# Reading side-chain substitutions in a minibinder against BolA

The target is the bacterial DNA-binding transcriptional regulator BolA: MSEGTVAAEIRRRLEDAFAPQRLEIVDESERHRGHAGWREGGETHFSLLIVSAAFEGVSRIERQRRIHGLLADLLAGRVHALSVRALTPEEAARAGI

The starting design is a minibinder of 82 residues: SKEAEKVLKELVELAEFDKRLQGTTKLDKVIEKLKKMYEIVKNGGKVDPKEFEKVLDKFKKIAQGRADDEFFELAKEIIENQ

Here is the predicted structure of the unmutated complex.
Amino acid sequence: MSEGTVAAEIRRRLEDAFAPQRLEIVDESERHRGHAGWREGGETHFSLLIVSAAFEGVSRIERQRRIHGLLADLLAGRVHALSVRALTPEEAARAGI
Amino acid sequence: SKEAEKVLKELVELAEFDKRLQGTTKLDKVIEKLKKMYEIVKNGGKVDPKEFEKVLDKFKKIAQGRADDEFFELAKEIIENQ
């Protein structure tokens, strides 16, 4: 089953930038039907779980800034909302993820 | 405590970041309350964990999935054990 075009591009950019140990991308657009930013065709609301050693020593706000910066054009366009869980492998292990 | 100070400072920064991202005033009260809590802790005081949780829950609702759930749970634990 293939991802949508936007999801595939998000995956490509995050894999290139962070070489993540784990990367989950979920299109949650249907959960936001009728709310701000919702559009027919999906790919307007995403939830990300990204686990990467690249986040070691990086503050939570800086992780958010880097990820949003990488996806800025998408966030200025079709993607209205992005939920990001950006963890180190150690943090993910502590959280049971 | 120093942990409480750090987590509150970062929560202020995260809320201000999300406010700019959304272009919204809905986070203004959340930011104001977090800043007051930060000042209390910076000056050696303690923050009521129930009040902190209410502010964090409001932040989470306004963020609409942009919230860092793991960080929010850590922040609650730090304030509980301040």
């Amino acid at each position: 089953m293939s991802e949508g075009t936007v999801a595939a591009e998000i995956r490509r950019r995050l894999e290139d930038a962070f070489a993540p140990q784990r990367l989950e991308i979920v299109d949650e657009s249907e959960r936001h039907r009728g709310h701000a930013g919702w559009r027919e065709g999906g790919e307007t609301h995403f939830s990300l779980l990204i686990v990467s050693a690249a986040f070691e020593g990086v503050s939570r706000i800086e992780r958010q800034r880097r990820i949003h910066g990488l996806l800025a054009d998408l966030l200025a366009g079709r993607v209205h909302a992005l939920s990001v869980r950006a963890l180190t492998p150690e943090e993910a292990a502590r959280a049971g993820i | 405590s120093k942990e409480a100070e750090k987590v509150l400072k970062e929560l202020v920064e995260l809320a201000e970041f999300d406010k700019r991202l959304q272009g919204t005033t809905k986070l203004d009260k959340v930011i104001e309350k977090l800043k007051k809590m930060y000042e209390i802790v910076k000056n050696g005081g303690k923050v009521d964990p129930k009040e902190f949780e209410k502010v964090l829950d409001k932040f989470k609702k306004i963020a609409q999935g942009r919230a860092d759930d793991e960080f929010f749970e850590l922040a609650k634990e730090i304030i509980e054990n301040q």

The site of interest on BolA includes a helical stretch bearing R60, I61, Q64, R65 and H68, with S59 in the loop just before it. A strand contributes L82, S83, V84, R85 and L87, while R94, A95 and I97 lie near the end of the target chain.

All structures and binding effects described here are model predictions, not experimental findings. Each design makes one substitution in the best design so far and is compared with it.

## The binder's outer helices and loop

Relative to the starting design, F71V in binder helix 4 makes the predicted interaction with BolA weaker. An aromatic ring gives way to a smaller, branched side chain. Neither design can be placed reliably on the target, so contacts cannot explain the loss, and F71 stays.

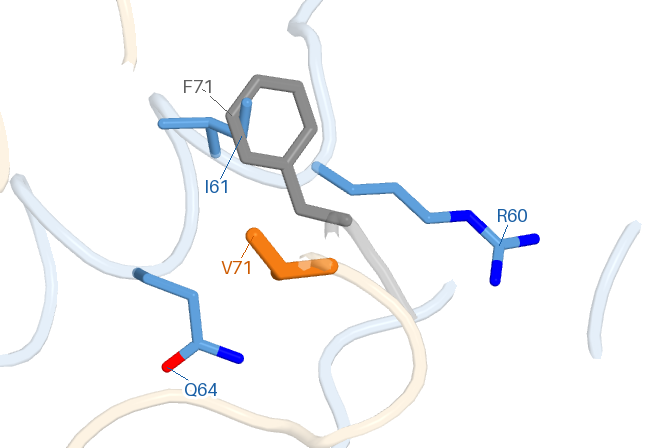
F71V near target R60, I61 and Q64, with the old binder laid onto the new pose, the old side chain in gray, the new one in orange and target residues in blue. These views use one predicted model apiece and draw its polar contacts as dashes; the text counts only contacts that most of the models share.

When it comes to G65T, in the binder loop before helix 4, predicted binding stays about where it was. Threonine restricts the backbone more than glycine does, but the binder's placement remains uncertain, and the substitution is not kept.

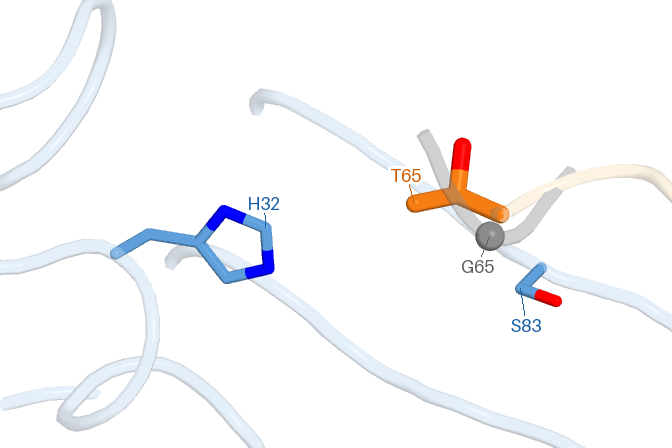
G65T with target H32 and S83.

Following E10L in helix 1, the binder is predicted to bind more weakly. Leucine replaces a negative charge with a hydrocarbon group. There is no dependable arrangement from which to read a cause, and E10 is retained.

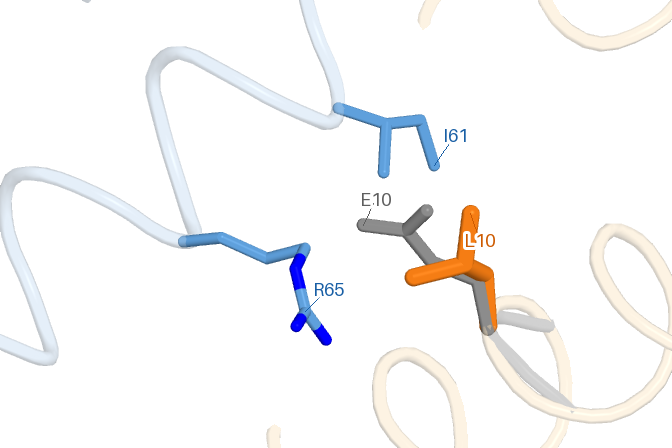
E10L with target I61 and R65, the old binder laid onto the new pose.

With G65Y, the binder's modelled hold on the target loosens. The loop receives a large aromatic ring where it had no side chain, yet the complex is still poorly defined. The starting design remains the best so far.

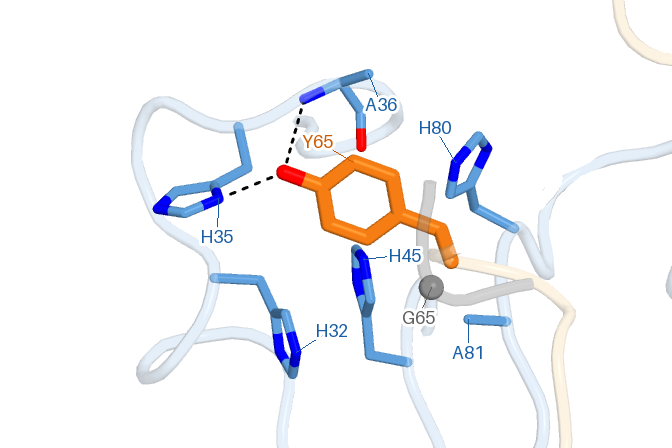
G65Y with target H32, H35, H45 and H80, the old binder superimposed on the new pose.

Compared with the starting design, E10T makes the computed interaction weaker. Threonine is polar, but short, uncharged and less suited to a helix. Both leucine and threonine fall short here, which suggests that glutamate supplies something useful, although these uncertain structures cannot show what.

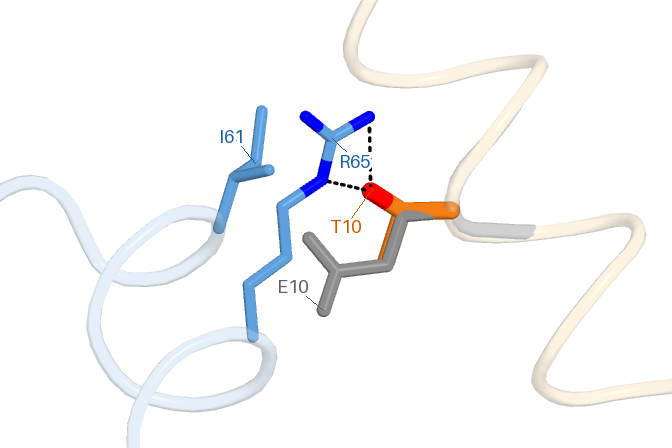
E10T with target I61 and R65, the old binder superimposed on the new pose.

As for R66V in the binder loop, predicted binding gets far better. The binder now adopts a well-defined position, with V66 resting against target Q64. A compact nonpolar side chain plausibly fits against the carbon portion of that glutamine, whereas a long, positive arginine may be unwelcome at a site already rich in arginines. R66V is carried forward.

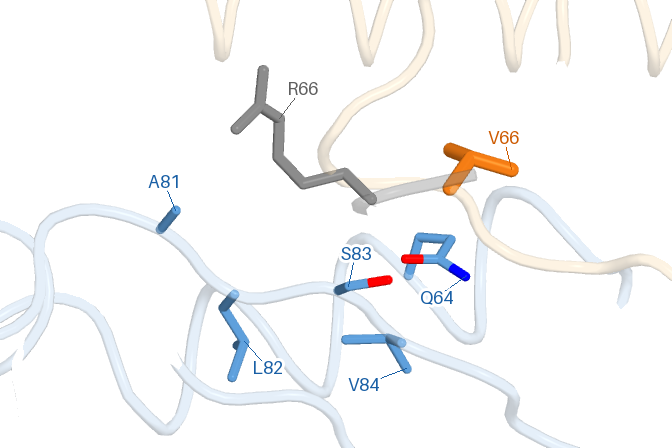
R66V with target Q64, A81, L82, S83 and V84.

## Helix 3, behind the contact surface

Following F52L, the binder is expected to bind BolA more strongly. Neither phenylalanine nor leucine at this helix 3 position makes a consistent contact with the target, but elsewhere binder F17 gains one with target R65. The effect is probably indirect: a smaller hydrophobic residue may let the binder's helices settle a little differently. F52L joins R66V in the best design so far.

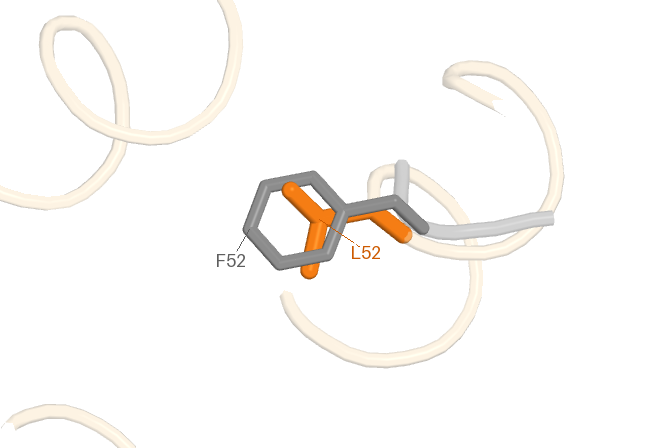
F52L, with no target residue close enough to be drawn.

## Contacts along the target helix and strand

With E10D, the predicted hold on the target loosens sharply. In the best design so far, binder E10 lies against target S59 and R60 and hydrogen bonds to the backbone of R60 and I61. Backbone NH groups are exposed at the start of a helix, making them natural partners for a carboxylate.

Aspartate keeps the charge but is one carbon shorter. It makes no lasting target contact, and binder D68 also stops leaning on target R60. Reach therefore appears to matter here, and E10 stays.

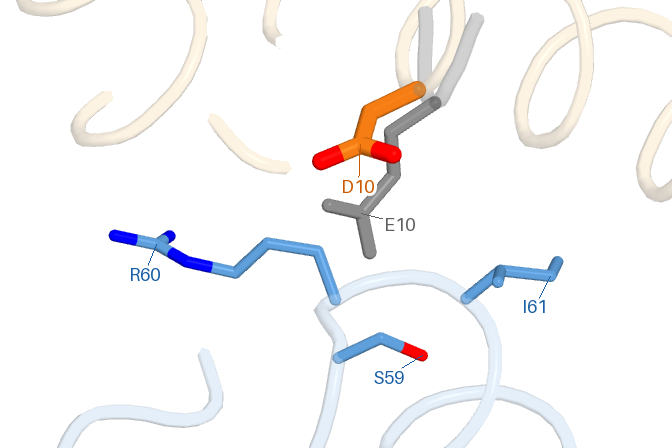
E10D with target S59, R60 and I61.

Relative to the best design so far, A67P makes the modelled interaction far weaker. In the binder loop, A67 forms a backbone-to-backbone hydrogen bond with V84 of the target strand. Proline touches target S83 instead, and the bond disappears, along with the packing of binder D68 against target R60. Proline has no amide hydrogen and constrains the backbone, either of which could spoil pairing with a strand. Alanine is kept.

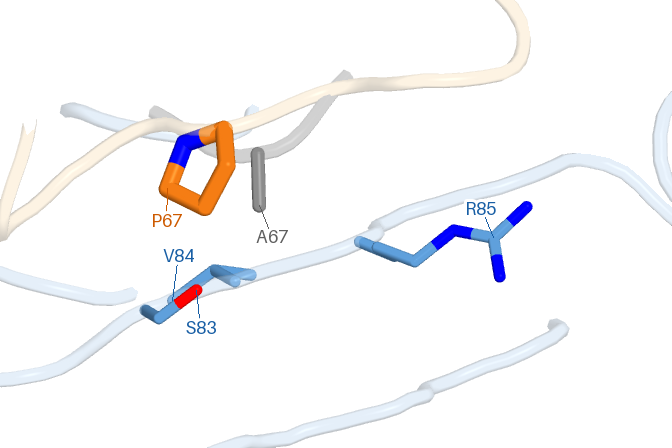
A67P with target S83, V84 and R85.

When it comes to F71Q, predicted binding gets much worse. The ring of binder F71 sits against target R60, whose long chain and flat guanidinium group make good partners for an aromatic surface. With glutamine, the binder no longer has a reliable placement. Together with the earlier valine result, this suggests a need for a broad hydrophobic side chain, and F71 remains.

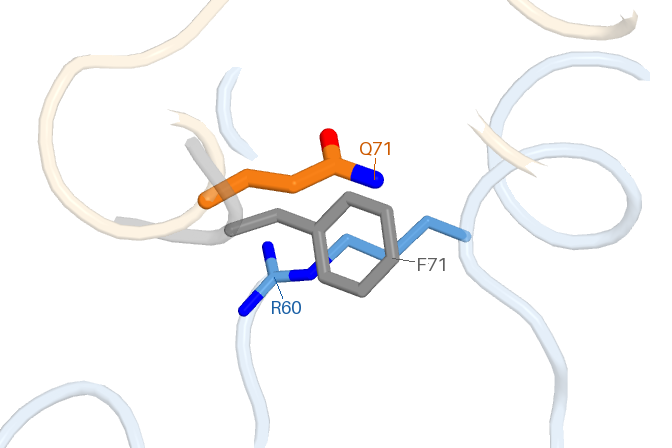
F71Q with target R60.

Following E70G in helix 4, the binder is predicted to bind far more weakly. Binder E70 forms a salt bridge with target R85 and nestles against L87 and A95. Glycine keeps none of these contacts, and binder D68 again loses its packing with target R60. The missing charge and surface probably both count, and glycine may also destabilize the helix. The substitution is dropped.

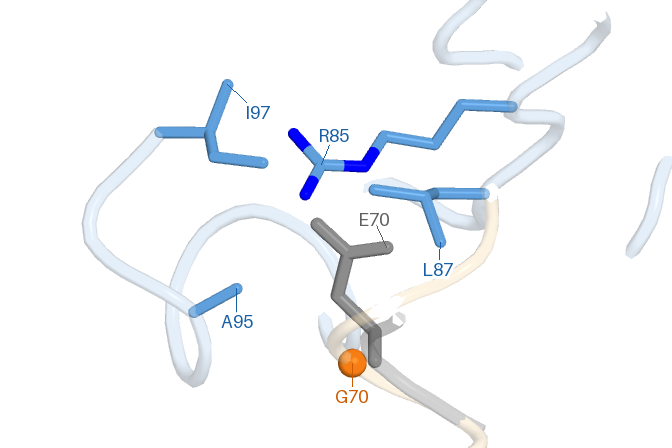
E70G with target R85, L87, A95 and I97.

With F17D in helix 1, the computed hold on BolA loosens greatly. Binder F17 fits among target I61, Q64, R65 and H68, spanning about two turns of the target helix. Aspartate is small and costly to remove from water, so it is probably ill suited to covering this patch. The binder's position becomes uncertain, and F17 stays.

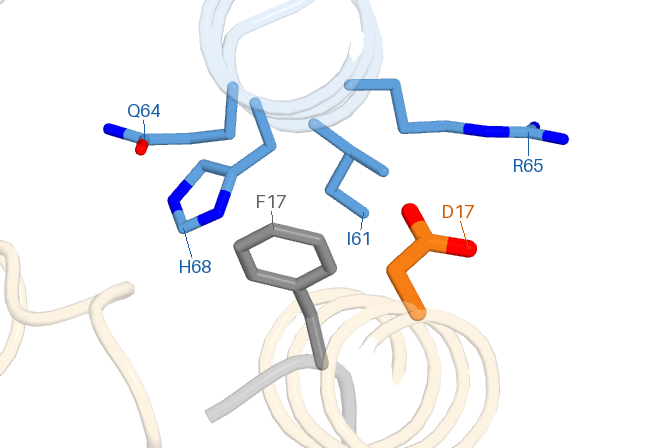
F17D with target I61, Q64, R65 and H68.

Against the best design so far, A67F makes the predicted interaction much weaker. Phenylalanine could in principle preserve the backbone hydrogen bond with target V84, yet this design has no well-defined bound arrangement. A likely reading is that the loop runs too close to the strand to accommodate a bulky ring. A67 is retained.

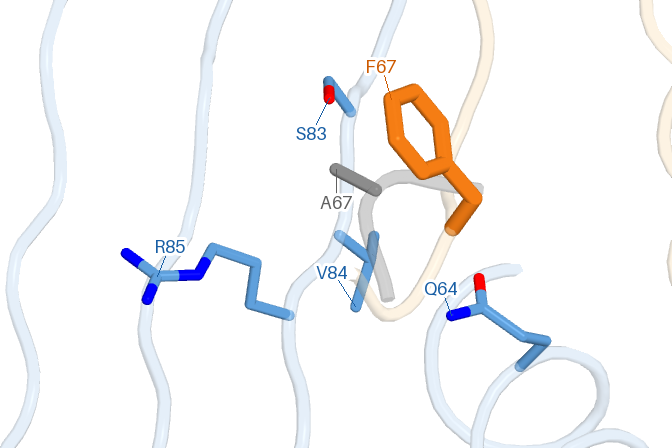
A67F with target Q64, S83, V84 and R85, the variant laid onto the earlier design's pose.

As for F17Q, modelled binding gets far worse. Glutamine is neutral and longer than aspartate, but it too leaves the binder without a dependable placement. Negative charge alone thus cannot explain both results. The shared feature is loss of the ring that covers target I61, Q64, R65 and H68, and phenylalanine is kept.

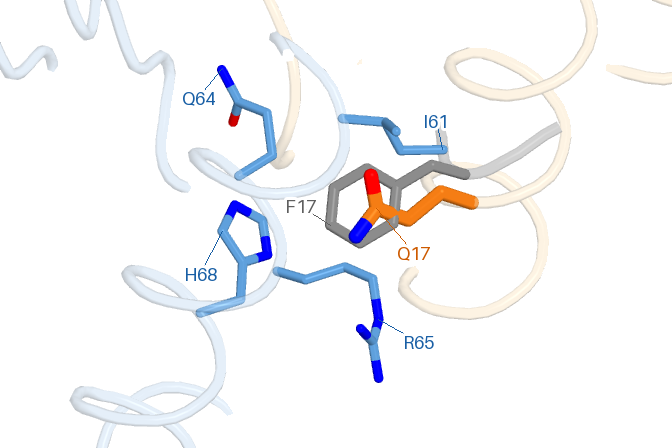
F17Q with target I61, Q64, R65 and H68.

## The loop beside target Q64 and V84

Following V66Y, the binder is expected to bind much more weakly. Tyrosine still meets target Q64, as valine does, but binder A67 loses its hydrogen bond with target V84 and binder D68 no longer rests on target R60. The larger side chain seems to push the loop out of alignment, which shows why neighboring contacts need checking too. V66 stays.

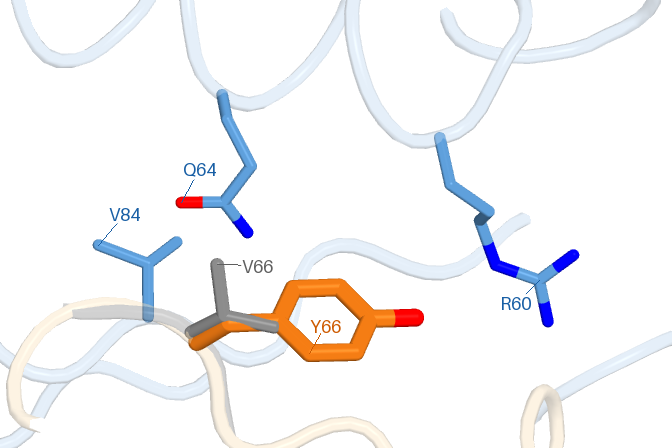
V66Y with target R60, Q64 and V84.

With G65D, the predicted hold on the target loosens. Aspartate keeps the backbone hydrogen bond that binder G65 makes with target V84 and adds a contact with target H68, so the contacts do not account for the decline. The loop may favor a backbone shape that is easier for glycine, though threonine was about neutral in the starting design. G65 is retained.

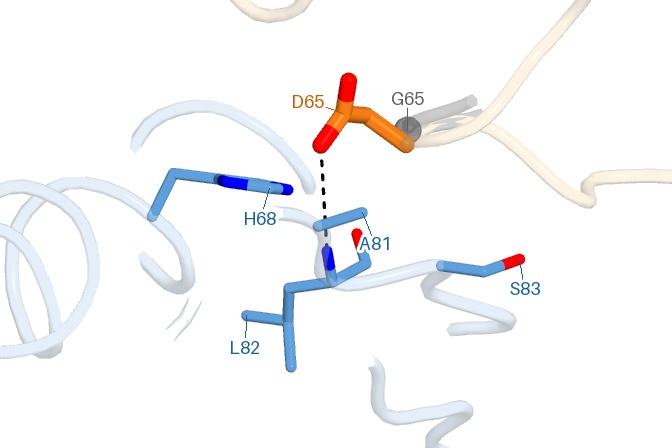
G65D with target H68, A81, L82 and S83.

Relative to the best design so far, V66T makes the computed interaction far weaker. Threonine has nearly the shape of valine, with a hydroxyl replacing one methyl group, and it still touches target Q64. Binder E70 even gains a contact with target I97. However, the bond from binder A67 to target V84 is lost, as is the packing of binder D68 on target R60. Seating the loop appears to take nonpolar character as well as compact size, and valine remains.

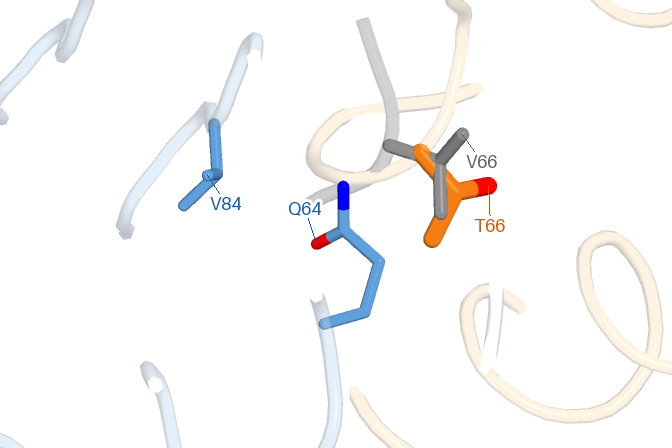
V66T with target Q64 and V84.

## The start of the target helix

When it comes to E10Y, predicted binding gets far worse. The carboxylate that hydrogen bonds to the backbone of target R60 and I61 is replaced by a bulky, neutral phenol, and the binder can no longer be placed with confidence. Tyrosine has length, but probably lacks the charge and geometry to cap this helix. E10 is kept.

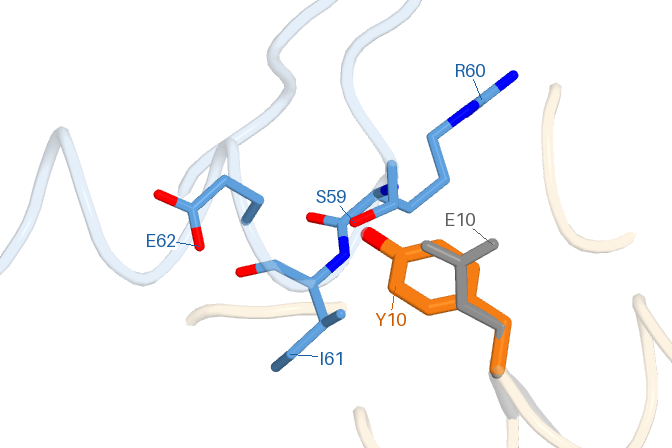
E10Y with target S59, R60, I61 and E62, the variant laid onto the earlier design's pose.

## The interface as a whole

The best design overall carries R66V and F52L and is predicted to bind far better than the starting design. Its sequence is: SKEAEKVLKELVELAEFDKRLQGTTKLDKVIEKLKKMYEIVKNGGKVDPKELEKVLDKFKKIAQGVADDEFFELAKEIIENQ

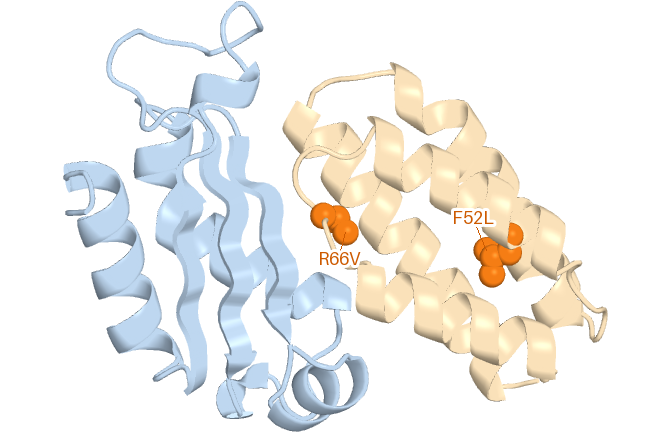
The whole final complex, with the target in pale blue, the binder in pale orange and the side chains changed by R66V and F52L as orange spheres.

Along the BolA helix, the predictions favor one acidic and two aromatic anchors. Binder position 10 calls for glutamate, which reaches the backbone of target R60 and I61; the shorter acid and the neutral replacements tried all do worse. Binder F17 covers target I61, Q64, R65 and H68, while binder F71 lies against target R60, and smaller or polar side chains are disfavored at these ring positions. Binder E13, L14 and L21 also touch this helix, and binder D68 forms a salt bridge with target R60, but no substitution tests those four directly.

Along the BolA strand, the predictions favor a loop of small residues, with binder G65 and A67 hydrogen bonding through their backbones to target V84. Between them, position 66 does best with compact, nonpolar valine against target Q64. Just beyond the loop, glutamate at binder position 70 pairs with target R85. Away from the contact surface, leucine is preferred to phenylalanine at binder position 52.

The predictions argue against aromatic bulk at binder positions 65 to 67, aspartate at 65, arginine or threonine at 66, proline at 67 and glycine at 70. The design they favor keeps its loop backbone close to the target strand while its glutamates and phenylalanines engage the surface around it.